Biochemist: The target is a putative peptidase from unclassified Caudoviricetes: MIPVVGPVVQNPSIRHPAVDIACIPGSEVRAMANGHGTFHWDHDMGWVFTQGNISISHLDHKGVDRFYTVGEVISACGSTGRLSAGPHVHIEGPPEVLSRF

The starting nanobody, numbered sequentially along its chain, is: QVQLVESGGGLVQAGGSLRLSCAASGATSSLYAMTWFRQAPGKEREFVAAVAWEGGRTTYLPSVKGRFTISRDNAKNTVYLQMSSLKPEDTAVYYCGGNALDDYDPRTSKIYWGQGTQVTVSS

The two are predicted to dock like this:
Amino acid sequence: MIPVVGPVVQNPSIRHPAVDIACIPGSEVRAMANGHGTFHWDHDMGWVFTQGNISISHLDHKGVDRFYTVGEVISACGSTGRLSAGPHVHIEGPPEVLSRF
Amino acid sequence: QVQLVESGGGLVQAGGSLRLSCAASGATSSLYAMTWFRQAPGKEREFVAAVAWEGGRTTYLPSVKGRFTISRDNAKNTVYLQMSSLKPEDTAVYYCGGNALDDYDPRTSKIYWGQGTQVTVSS
Repeated sequence: MIPVVGPVVQNPSIRHPAVDIACIPGSEVRAMANGHGTFHWDHDMGWVFTQGNISISHLDHKGVDRFYTVGEVISACGSTGRLSAGPHVHIEGPPEVLSRF
Repeated sequence: QVQLVESGGGLVQAGGSLRLSCAASGATSSLYAMTWFRQAPGKEREFVAAVAWEGGRTTYLPSVKGRFTISRDNAKNTVYLQMSSLKPEDTAVYYCGGNALDDYDPRTSKIYWGQGTQVTVSS
């Protein structure tokens, strides 16, 4: 499941064990898996959604902590946190999740 | 440089319909999506709908889903917003946005904006 509308702008590497995807400010961000999801604020990463070993960062706002099914809307594309230079999401997860992009 | 020109706004009664158009010109190959935003007086600009330049995937503001449809013509340089079942709260200036990656830092993105078209929905 691709969580946003937009192109991959950075692929996983040793220095960047994540996928960055440019996205449209305010547009929907969707869950990539089934499971309980939670939100927290990080100075560098902004609003972060965590679901198991998957995280989605730089979200526009805190969503609701609850169970999500794949494809459900969790929040919106933002640029929150010190490390975001513009609207995108930063996705961390196991290799099998990151290889789907 | 991308230039965007909106049209199709106007005055319409509640329950009515309008179709907005946005024509893109210039370096349109740099766009990954086209977007409609709106701004009512005293409010921040709000995302309404977007369509991916490649593949045609769409996304909508929840409050307009089922009432508004974004579409793109075969030439891929014009995008429409078909609005139906219009409500007074849909009154706003509607802006077309062209979403691109920054030429100097491709990890950042920018939005080209049109000048806006007024939509007024009377009760």

Structural biologist: Every structure and outcome here is a model's prediction, plausible but unverified by measurement.

Biochemist: The first trial makes Asn99Ala, Thr108Tyr and Ser109Thr in the binder's CDR3. On the target, Asn99 grazes Ile24 and Pro25, Thr108 rests on Ala85, and Ser109 hydrogen-bonds to Pro87's backbone. Do these changes affect binding at all?

Structural biologist: Yes, they are predicted to weaken it greatly. No reliable pose emerges, and the three effects can't be separated.

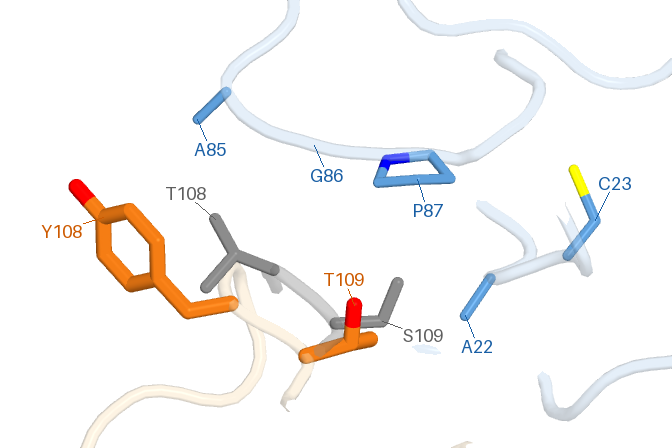
Ser109Thr and Thr108Tyr overlaid on the earlier pose near target Ala85 and Pro87, with old side chains gray, new ones orange and target residues blue. The close-ups each come from a single predicted structure, whose polar contacts are dashed; the text goes by what most predictions agree on, which may be fewer bonds.

Biochemist: Next come Tyr32Phe in CDR1 and Arg57Leu in CDR2. Tyr32 lies against the target's Gly6, Pro7 and Ala22 and hydrogen-bonds to Cys23's backbone. Arg57 hydrogen-bonds to the target backbone at Ile2 and Val4, and touches Val5. Is this variant worse?

Structural biologist: Yes, far worse in the prediction, with no dependable pose. Neither new side chain can hydrogen-bond, so either loss could matter.

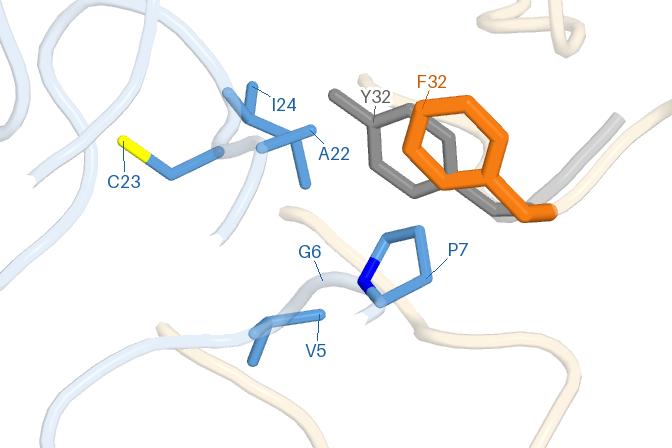
Tyr32Phe overlaid on the earlier pose near target Gly6, Pro7 and Cys23.

Biochemist: Tyr32Arg replaces that same ring, while Leu101Asn replaces a CDR3 leucine lying against the target's Pro7 and Val9. Is this predicted to be the better binder?

Structural biologist: No, predicted far worse, and its placement is uncertain. Two polar side chains probably suit this nonpolar stretch poorly.

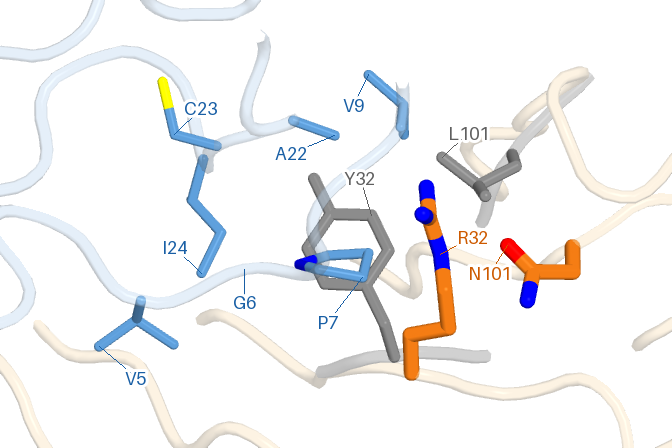
Tyr32Arg and Leu101Asn overlaid on the earlier pose near target Pro7 and Val9.

Biochemist: Arg57Lys alters the residue holding the target's Ile2 and Val4, while Thr108Tyr and Ser109Thr return beside its Ala85 and Pro87. Does that affect binding?

Structural biologist: Yes, predicted binding falls sharply, without a settled pose. Lysine keeps the charge but lacks arginine's broad hydrogen-bonding group, which may contribute.

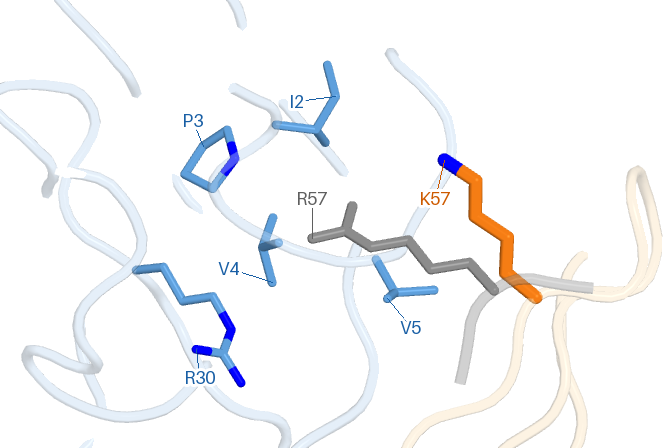
Arg57Lys near target Ile2, Val4 and Val5.

Biochemist: Take Tyr32Phe with Arg57Asn, again at the residues bonding to the target's Cys23, Ile2 and Val4. Is that worse than the best design so far?

Structural biologist: Yes, predicted worse, with no trustworthy pose. Asparagine can hydrogen-bond but may be too short, and phenylalanine lacks the hydroxyl.

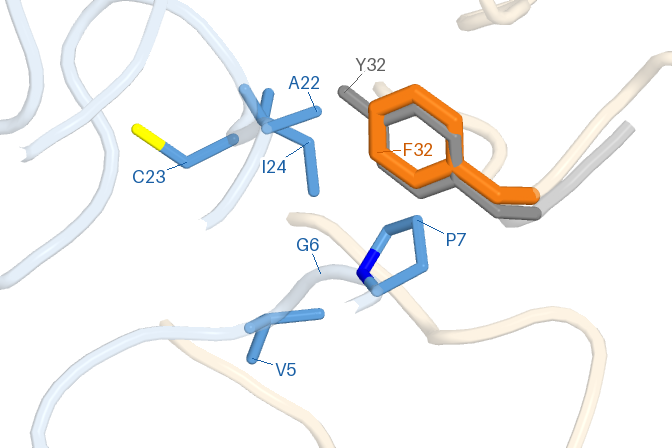
Tyr32Phe near target Gly6, Pro7 and Cys23.

Biochemist: Thr35Met changes a CDR1 contact with the target's Ile24, and Arg57Thr shortens the side chain reaching its Ile2 and Val4. Is binding predicted to be better?

Structural biologist: No, predicted much worse, and the pose is unresolved. Methionine might crowd Ile24, or threonine might fall short of the backbone.

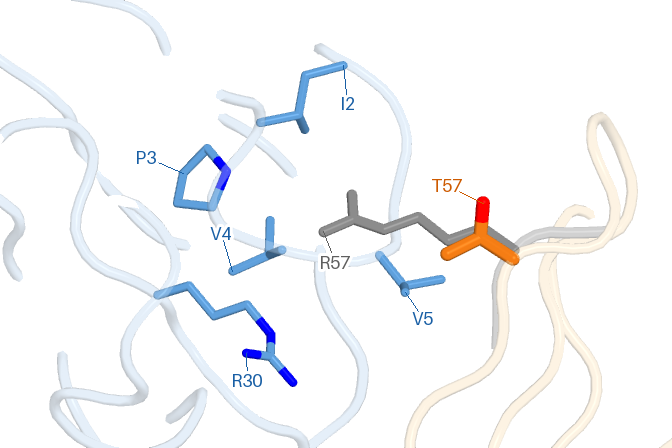
Arg57Thr overlaid on the earlier pose near target Ile2 and Val4.

Biochemist: Does Arg57Trp alone, at that same backbone contact, do anything?

Structural biologist: Yes, it greatly weakens predicted binding, leaving no reliable pose. Arginine sits near the target's like-charged Arg30, but its hydrogen bonds seem to outweigh any repulsion. A bulky ring apparently can't replace them.

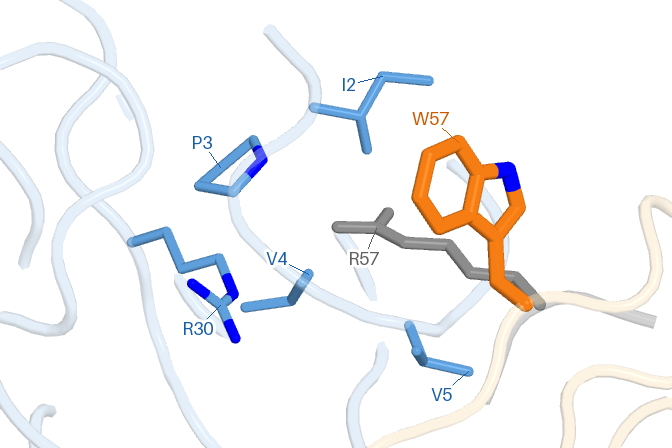
Arg57Trp overlaid on the earlier pose near target Ile2, Val4 and Arg30.

Biochemist: Now Trp53Thr, at a CDR2 residue with no stable target contact, joins Thr108Tyr and Ser109Thr by the target's Ala85 and Pro87. Is this variant worse?

Structural biologist: No, it's predicted better and becomes the best design so far, carrying all three forward. Tyr108 rests on Ala85, Thr109 grazes the target's Ala22 and Pro87, and Thr53 makes no lasting contact. The binder's Tyr32 loses its hydrogen bond, and its Arg107 loses a salt bridge to target Asp20. These contacts don't explain the gain, and the CDR3 pair fared badly with other partners, so context seems to matter.

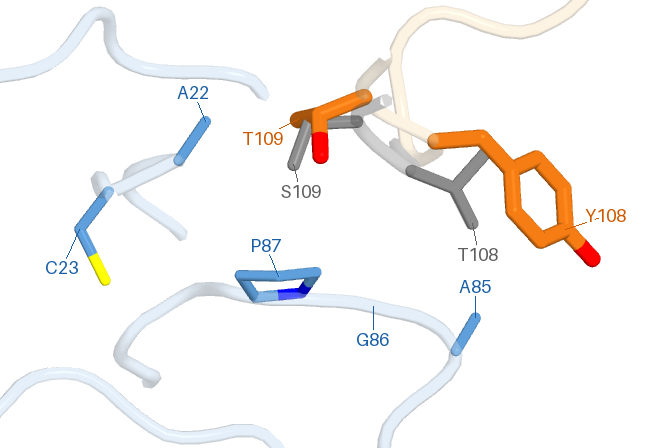
Ser109Thr and Thr108Tyr near target Ala22, Ala85 and Pro87.

Biochemist: On that design, Tyr32Ser removes the ring covering the target's Gly6 and Pro7. Is it predicted to bind better?

Structural biologist: No, predicted far worse, with no convincing pose. Serine keeps a hydroxyl but has little reach or surface. Tyrosine probably matters for its packing, since its hydrogen bond was already gone.

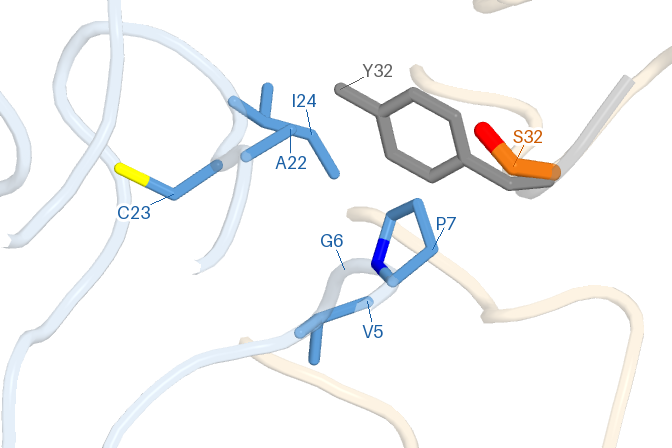
Tyr32Ser overlaid on the earlier pose near target Gly6 and Pro7.

Biochemist: Arg57 now touches the target's Ile2 and Val5, besides making its two backbone bonds. Does Arg57Lys by itself do anything?

Structural biologist: Yes, predicted binding drops steeply and the pose becomes uncertain. Positive charge alone seems insufficient. Arginine's flat guanidinium can donate hydrogen bonds across a wider span than lysine's single amino group.

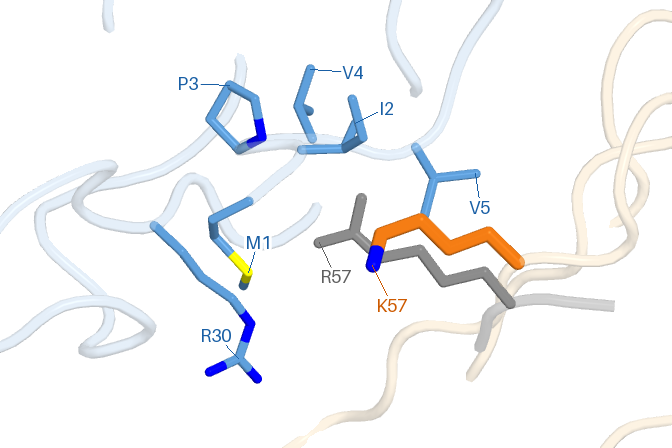
Arg57Lys near target Ile2, Val4 and Arg30.

Biochemist: Consider Arg57Pro, Leu101Met and Arg107Asn. On the target, Arg57 holds Ile2 and Val4, Leu101 covers Pro7 and Val9, and Arg107, in CDR3, only brushes Gln10. Is this worse?

Structural biologist: Yes, far worse as modelled, without a dependable pose. Proline donates no hydrogen bonds, so losing Arg57 could suffice, leaving the other changes unjudged.

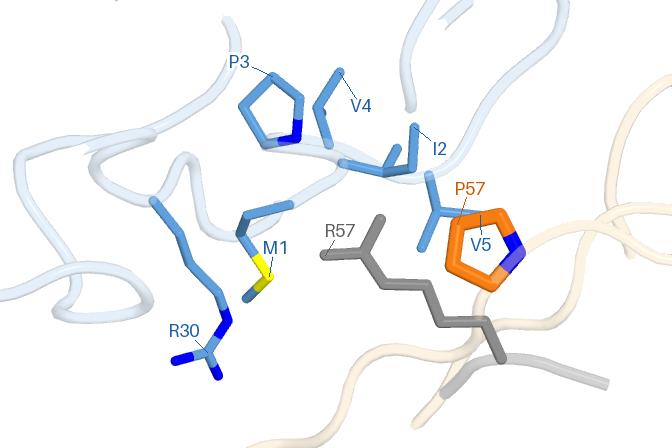
Arg57Pro near target Ile2, Val4 and Val5.

Biochemist: Tyr32His and Ala33Gln change neighbours in CDR1, which touch the target's Gly6 and Pro7, and its Ile24, respectively. Is this predicted to be better?

Structural biologist: No, predicted much worse, with no clear placement. Histidine offers a smaller, more polar ring, and glutamine may be too large beside Ile24.

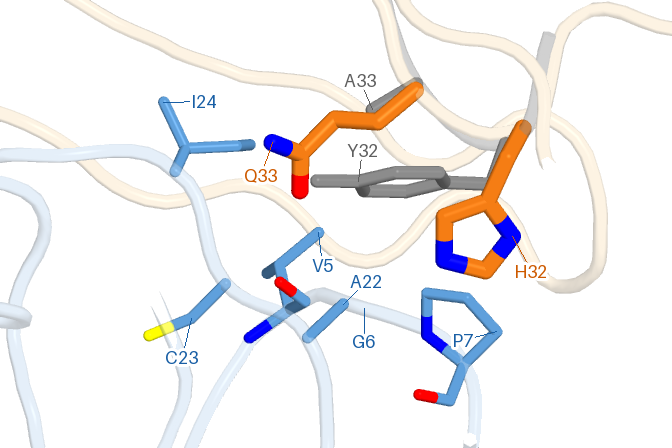
Tyr32His and Ala33Gln overlaid on the earlier pose near target Pro7 and Ile24.

Biochemist: The binder's Asn99 only skims the target's Ile24. Does Asn99Met do anything to binding?

Structural biologist: Yes, it is predicted to strengthen it, and is kept. Met99 settles against Ile24, Tyr32 regains its bond to the target's Cys23 backbone, and Tyr108 adds contact with the target's Gly86. A nonpolar side chain probably suits isoleucine better than an amide does.

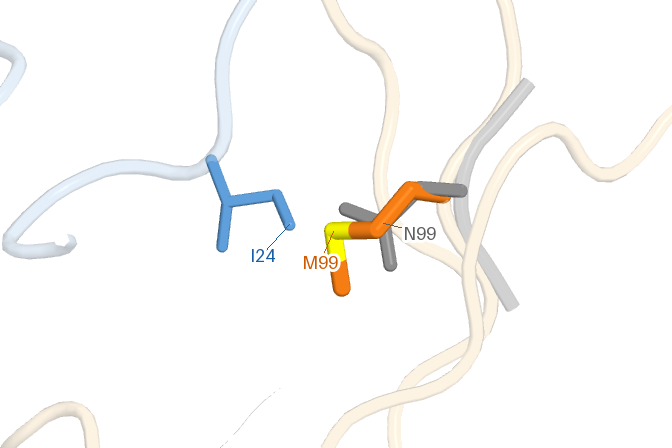
Asn99Met beside target Ile24.

Biochemist: Next are Ala52Thr in CDR2, Arg57Lys and Thr109Ser. On the target, Ala52 grazes Val5, Arg57 holds Ile2 and Val4, and Thr109 now bonds to Cys23's backbone and touches Pro87. Is this worse than the Met99 design?

Structural biologist: Yes, predicted worse. Thr52 still only grazes Val5, Lys57 has no stable contact, and Ser109 merely brushes Cys23 and Pro87. The binder's Ala50 gains contact with target Ile24, but its Thr59 loses a hydrogen bond to target Glu28. The lost bonds plausibly account for the decline.

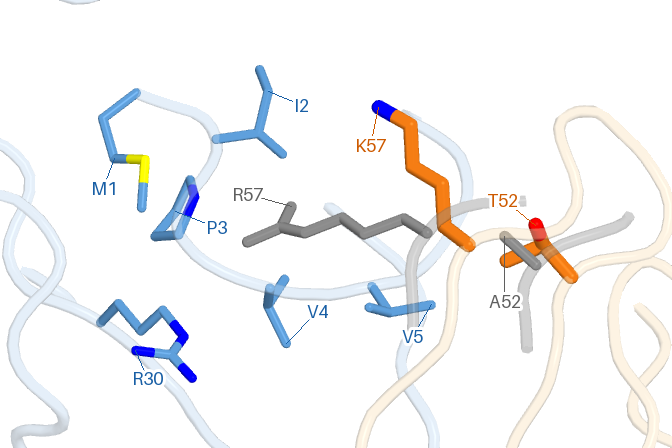
Arg57Lys and Ala52Thr near target Ile2, Val4 and Val5.

Biochemist: Arg107Tyr replaces a residue now lying against the target's Val9, and Thr109Ile replaces the one bonding to its Cys23. Is this predicted to be the better binder?

Structural biologist: No, predicted far worse, with no reliable pose. Isoleucine is branched like threonine but lacks the hydroxyl, which may matter, though the tyrosine could also be responsible.

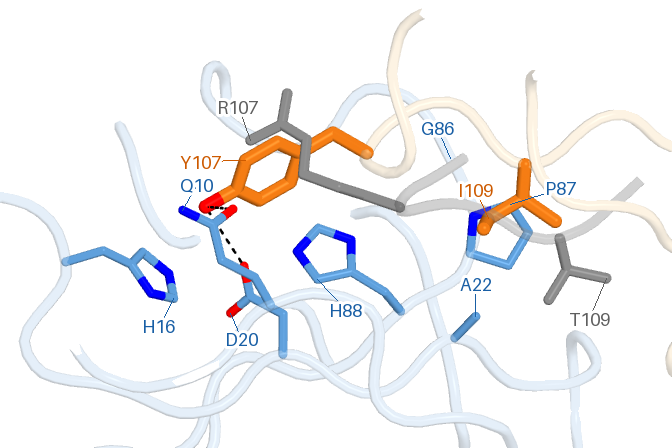
Arg107Tyr and Thr109Ile near target Gln10, Asp20 and Pro87.

Biochemist: Thr28Ile changes a CDR1 residue with no lasting target contact, alongside Arg57Lys at the target's Ile2 and Val4. Does the pair affect binding?

Structural biologist: Yes, predicted binding is much weaker. Ile28 makes no stable contact, and Lys57 touches the target's Val5 without either backbone bond. The binder's Phe37 gains contact with target Pro25. Lysine is the likelier cause, given its result alone.

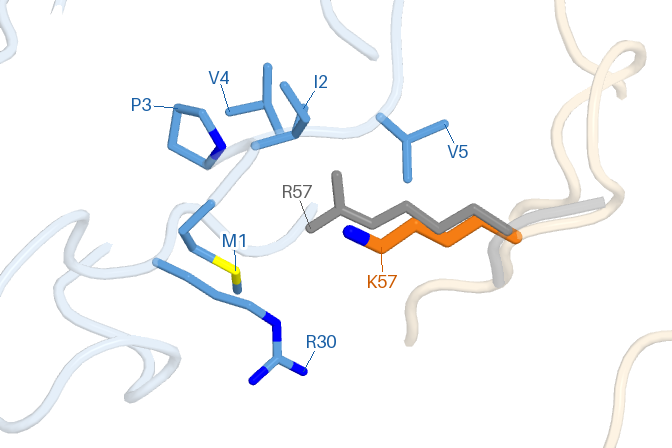
Arg57Lys near target Ile2, Val4 and Val5.

Biochemist: What about Ala33Tyr, Leu101Lys and Tyr108Trp? On the target, Ala33 brushes Val5 and Ile24, Leu101 covers Pro7 and Val9, and Tyr108 spans Ala85, Gly86 and His88. Is this worse?

Structural biologist: Yes, far worse in the prediction, and no pose is convincing. The larger rings may crowd the interface, while lysine brings charge to a nonpolar patch.

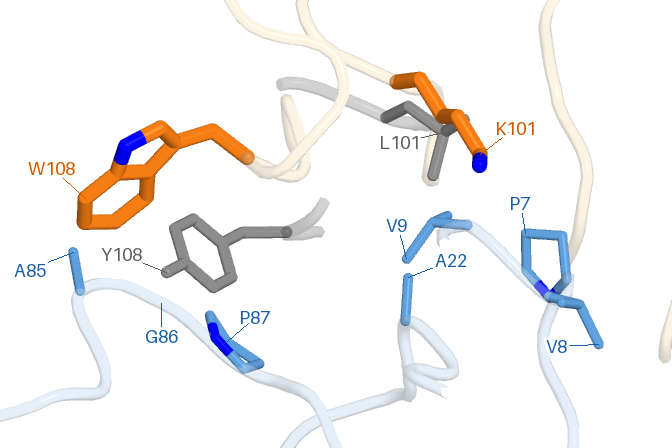
Tyr108Trp and Leu101Lys overlaid on the earlier pose near target Pro7, Val9 and Ala85.

Biochemist: Thr28Ile, at that noncontacting position, now comes with Met99Ala, which trims the side chain against the target's Ile24. Is this predicted to be better?

Structural biologist: Yes, predicted better, and both carry forward. Ala99 still meets Ile24, and Ile28 has no steady contact. Thr109 gains packing with the target's Cys23, while Tyr32 loses its bond there and Thr35 leaves Ile24. A small nonpolar residue seems sufficient at 99, but the contacts don't explain the gain, and neither change can take sole credit. Alanine also appeared in the first trial, so its value may depend on the accompanying changes.

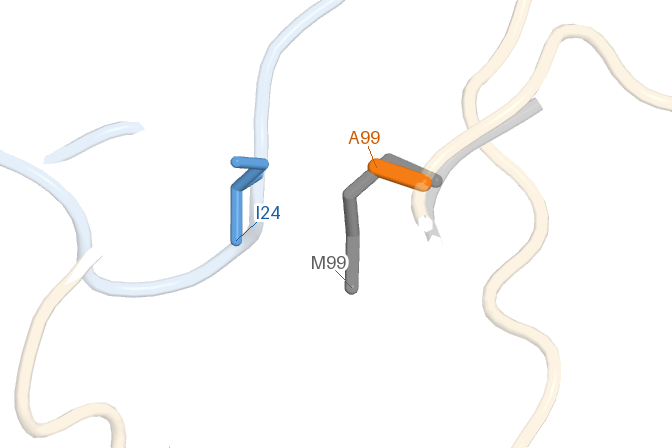
Met99Ala beside target Ile24.

Biochemist: Then come Tyr32Leu, Leu101Phe and Tyr108Arg. On the target, Tyr32 touches Gly6, Pro7 and Ile24, Leu101 covers Pro7 and Val9, and Tyr108 spans Ala85, Gly86 and His88. Do these affect binding?

Structural biologist: Yes, predicted binding is far weaker, with no settled pose. Losing two tyrosine rings while enlarging residue 101 probably disrupts the fit.

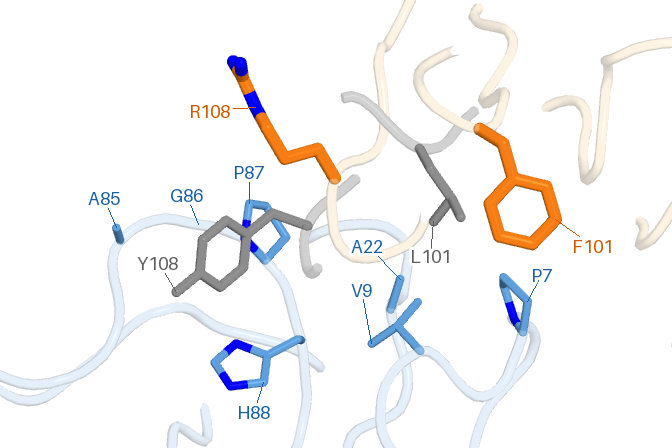
Tyr108Arg and Leu101Phe overlaid on the earlier pose near target Pro7, Ala85 and His88.

Biochemist: Which design comes out best overall?

Structural biologist: The one carrying Thr28Ile, Trp53Thr, Asn99Ala, Thr108Tyr and Ser109Thr relative to the start. It is predicted to bind far better than the starting nanobody, with a confidently modelled interface: QVQLVESGGGLVQAGGSLRLSCAASGAISSLYAMTWFRQAPGKEREFVAAVATEGGRTTYLPSVKGRFTISRDNAKNTVYLQMSSLKPEDTAVYYCGGAALDDYDPRYTKIYWGQGTQVTVSS

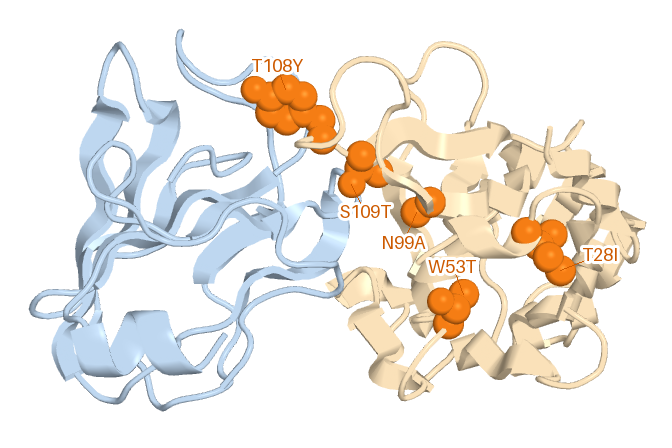
The whole final complex, with the target pale blue, the binder pale orange and side chains differing from the start as orange spheres.

Biochemist: So what does this target want from a binder?

Structural biologist: The predictions favor hydrogen bonds to its exposed backbone, surrounded by close nonpolar packing. The clearest preferences are arginine at binder position 57, bonding to the target's Ile2 and Val4, and tyrosine at 32, covering its Gly6, Pro7 and Ile24. Every variant replacing either fares worse.

At 99 they favor a nonpolar residue against the target's Ile24, which framework Phe37 and Phe47 also touch. Leu101 covers the target's Pro7 and Val9, Tyr108 spans its Ala85, Gly86 and His88, and Thr109 bonds to its backbone at Cys23 and Pro87. Those three were only changed in combinations, so their individual importance is less certain. The binder's Thr59 and Lys65 supply polar partners for the target's Glu28, while Ile111 rests on its Pro25.

The predictions argue against treating lysine as a substitute for Arg57 or stripping the ring from Tyr32. More tentatively, they discourage bulk at 33, polar or charged residues at 101, and losing the hydroxyl at 109.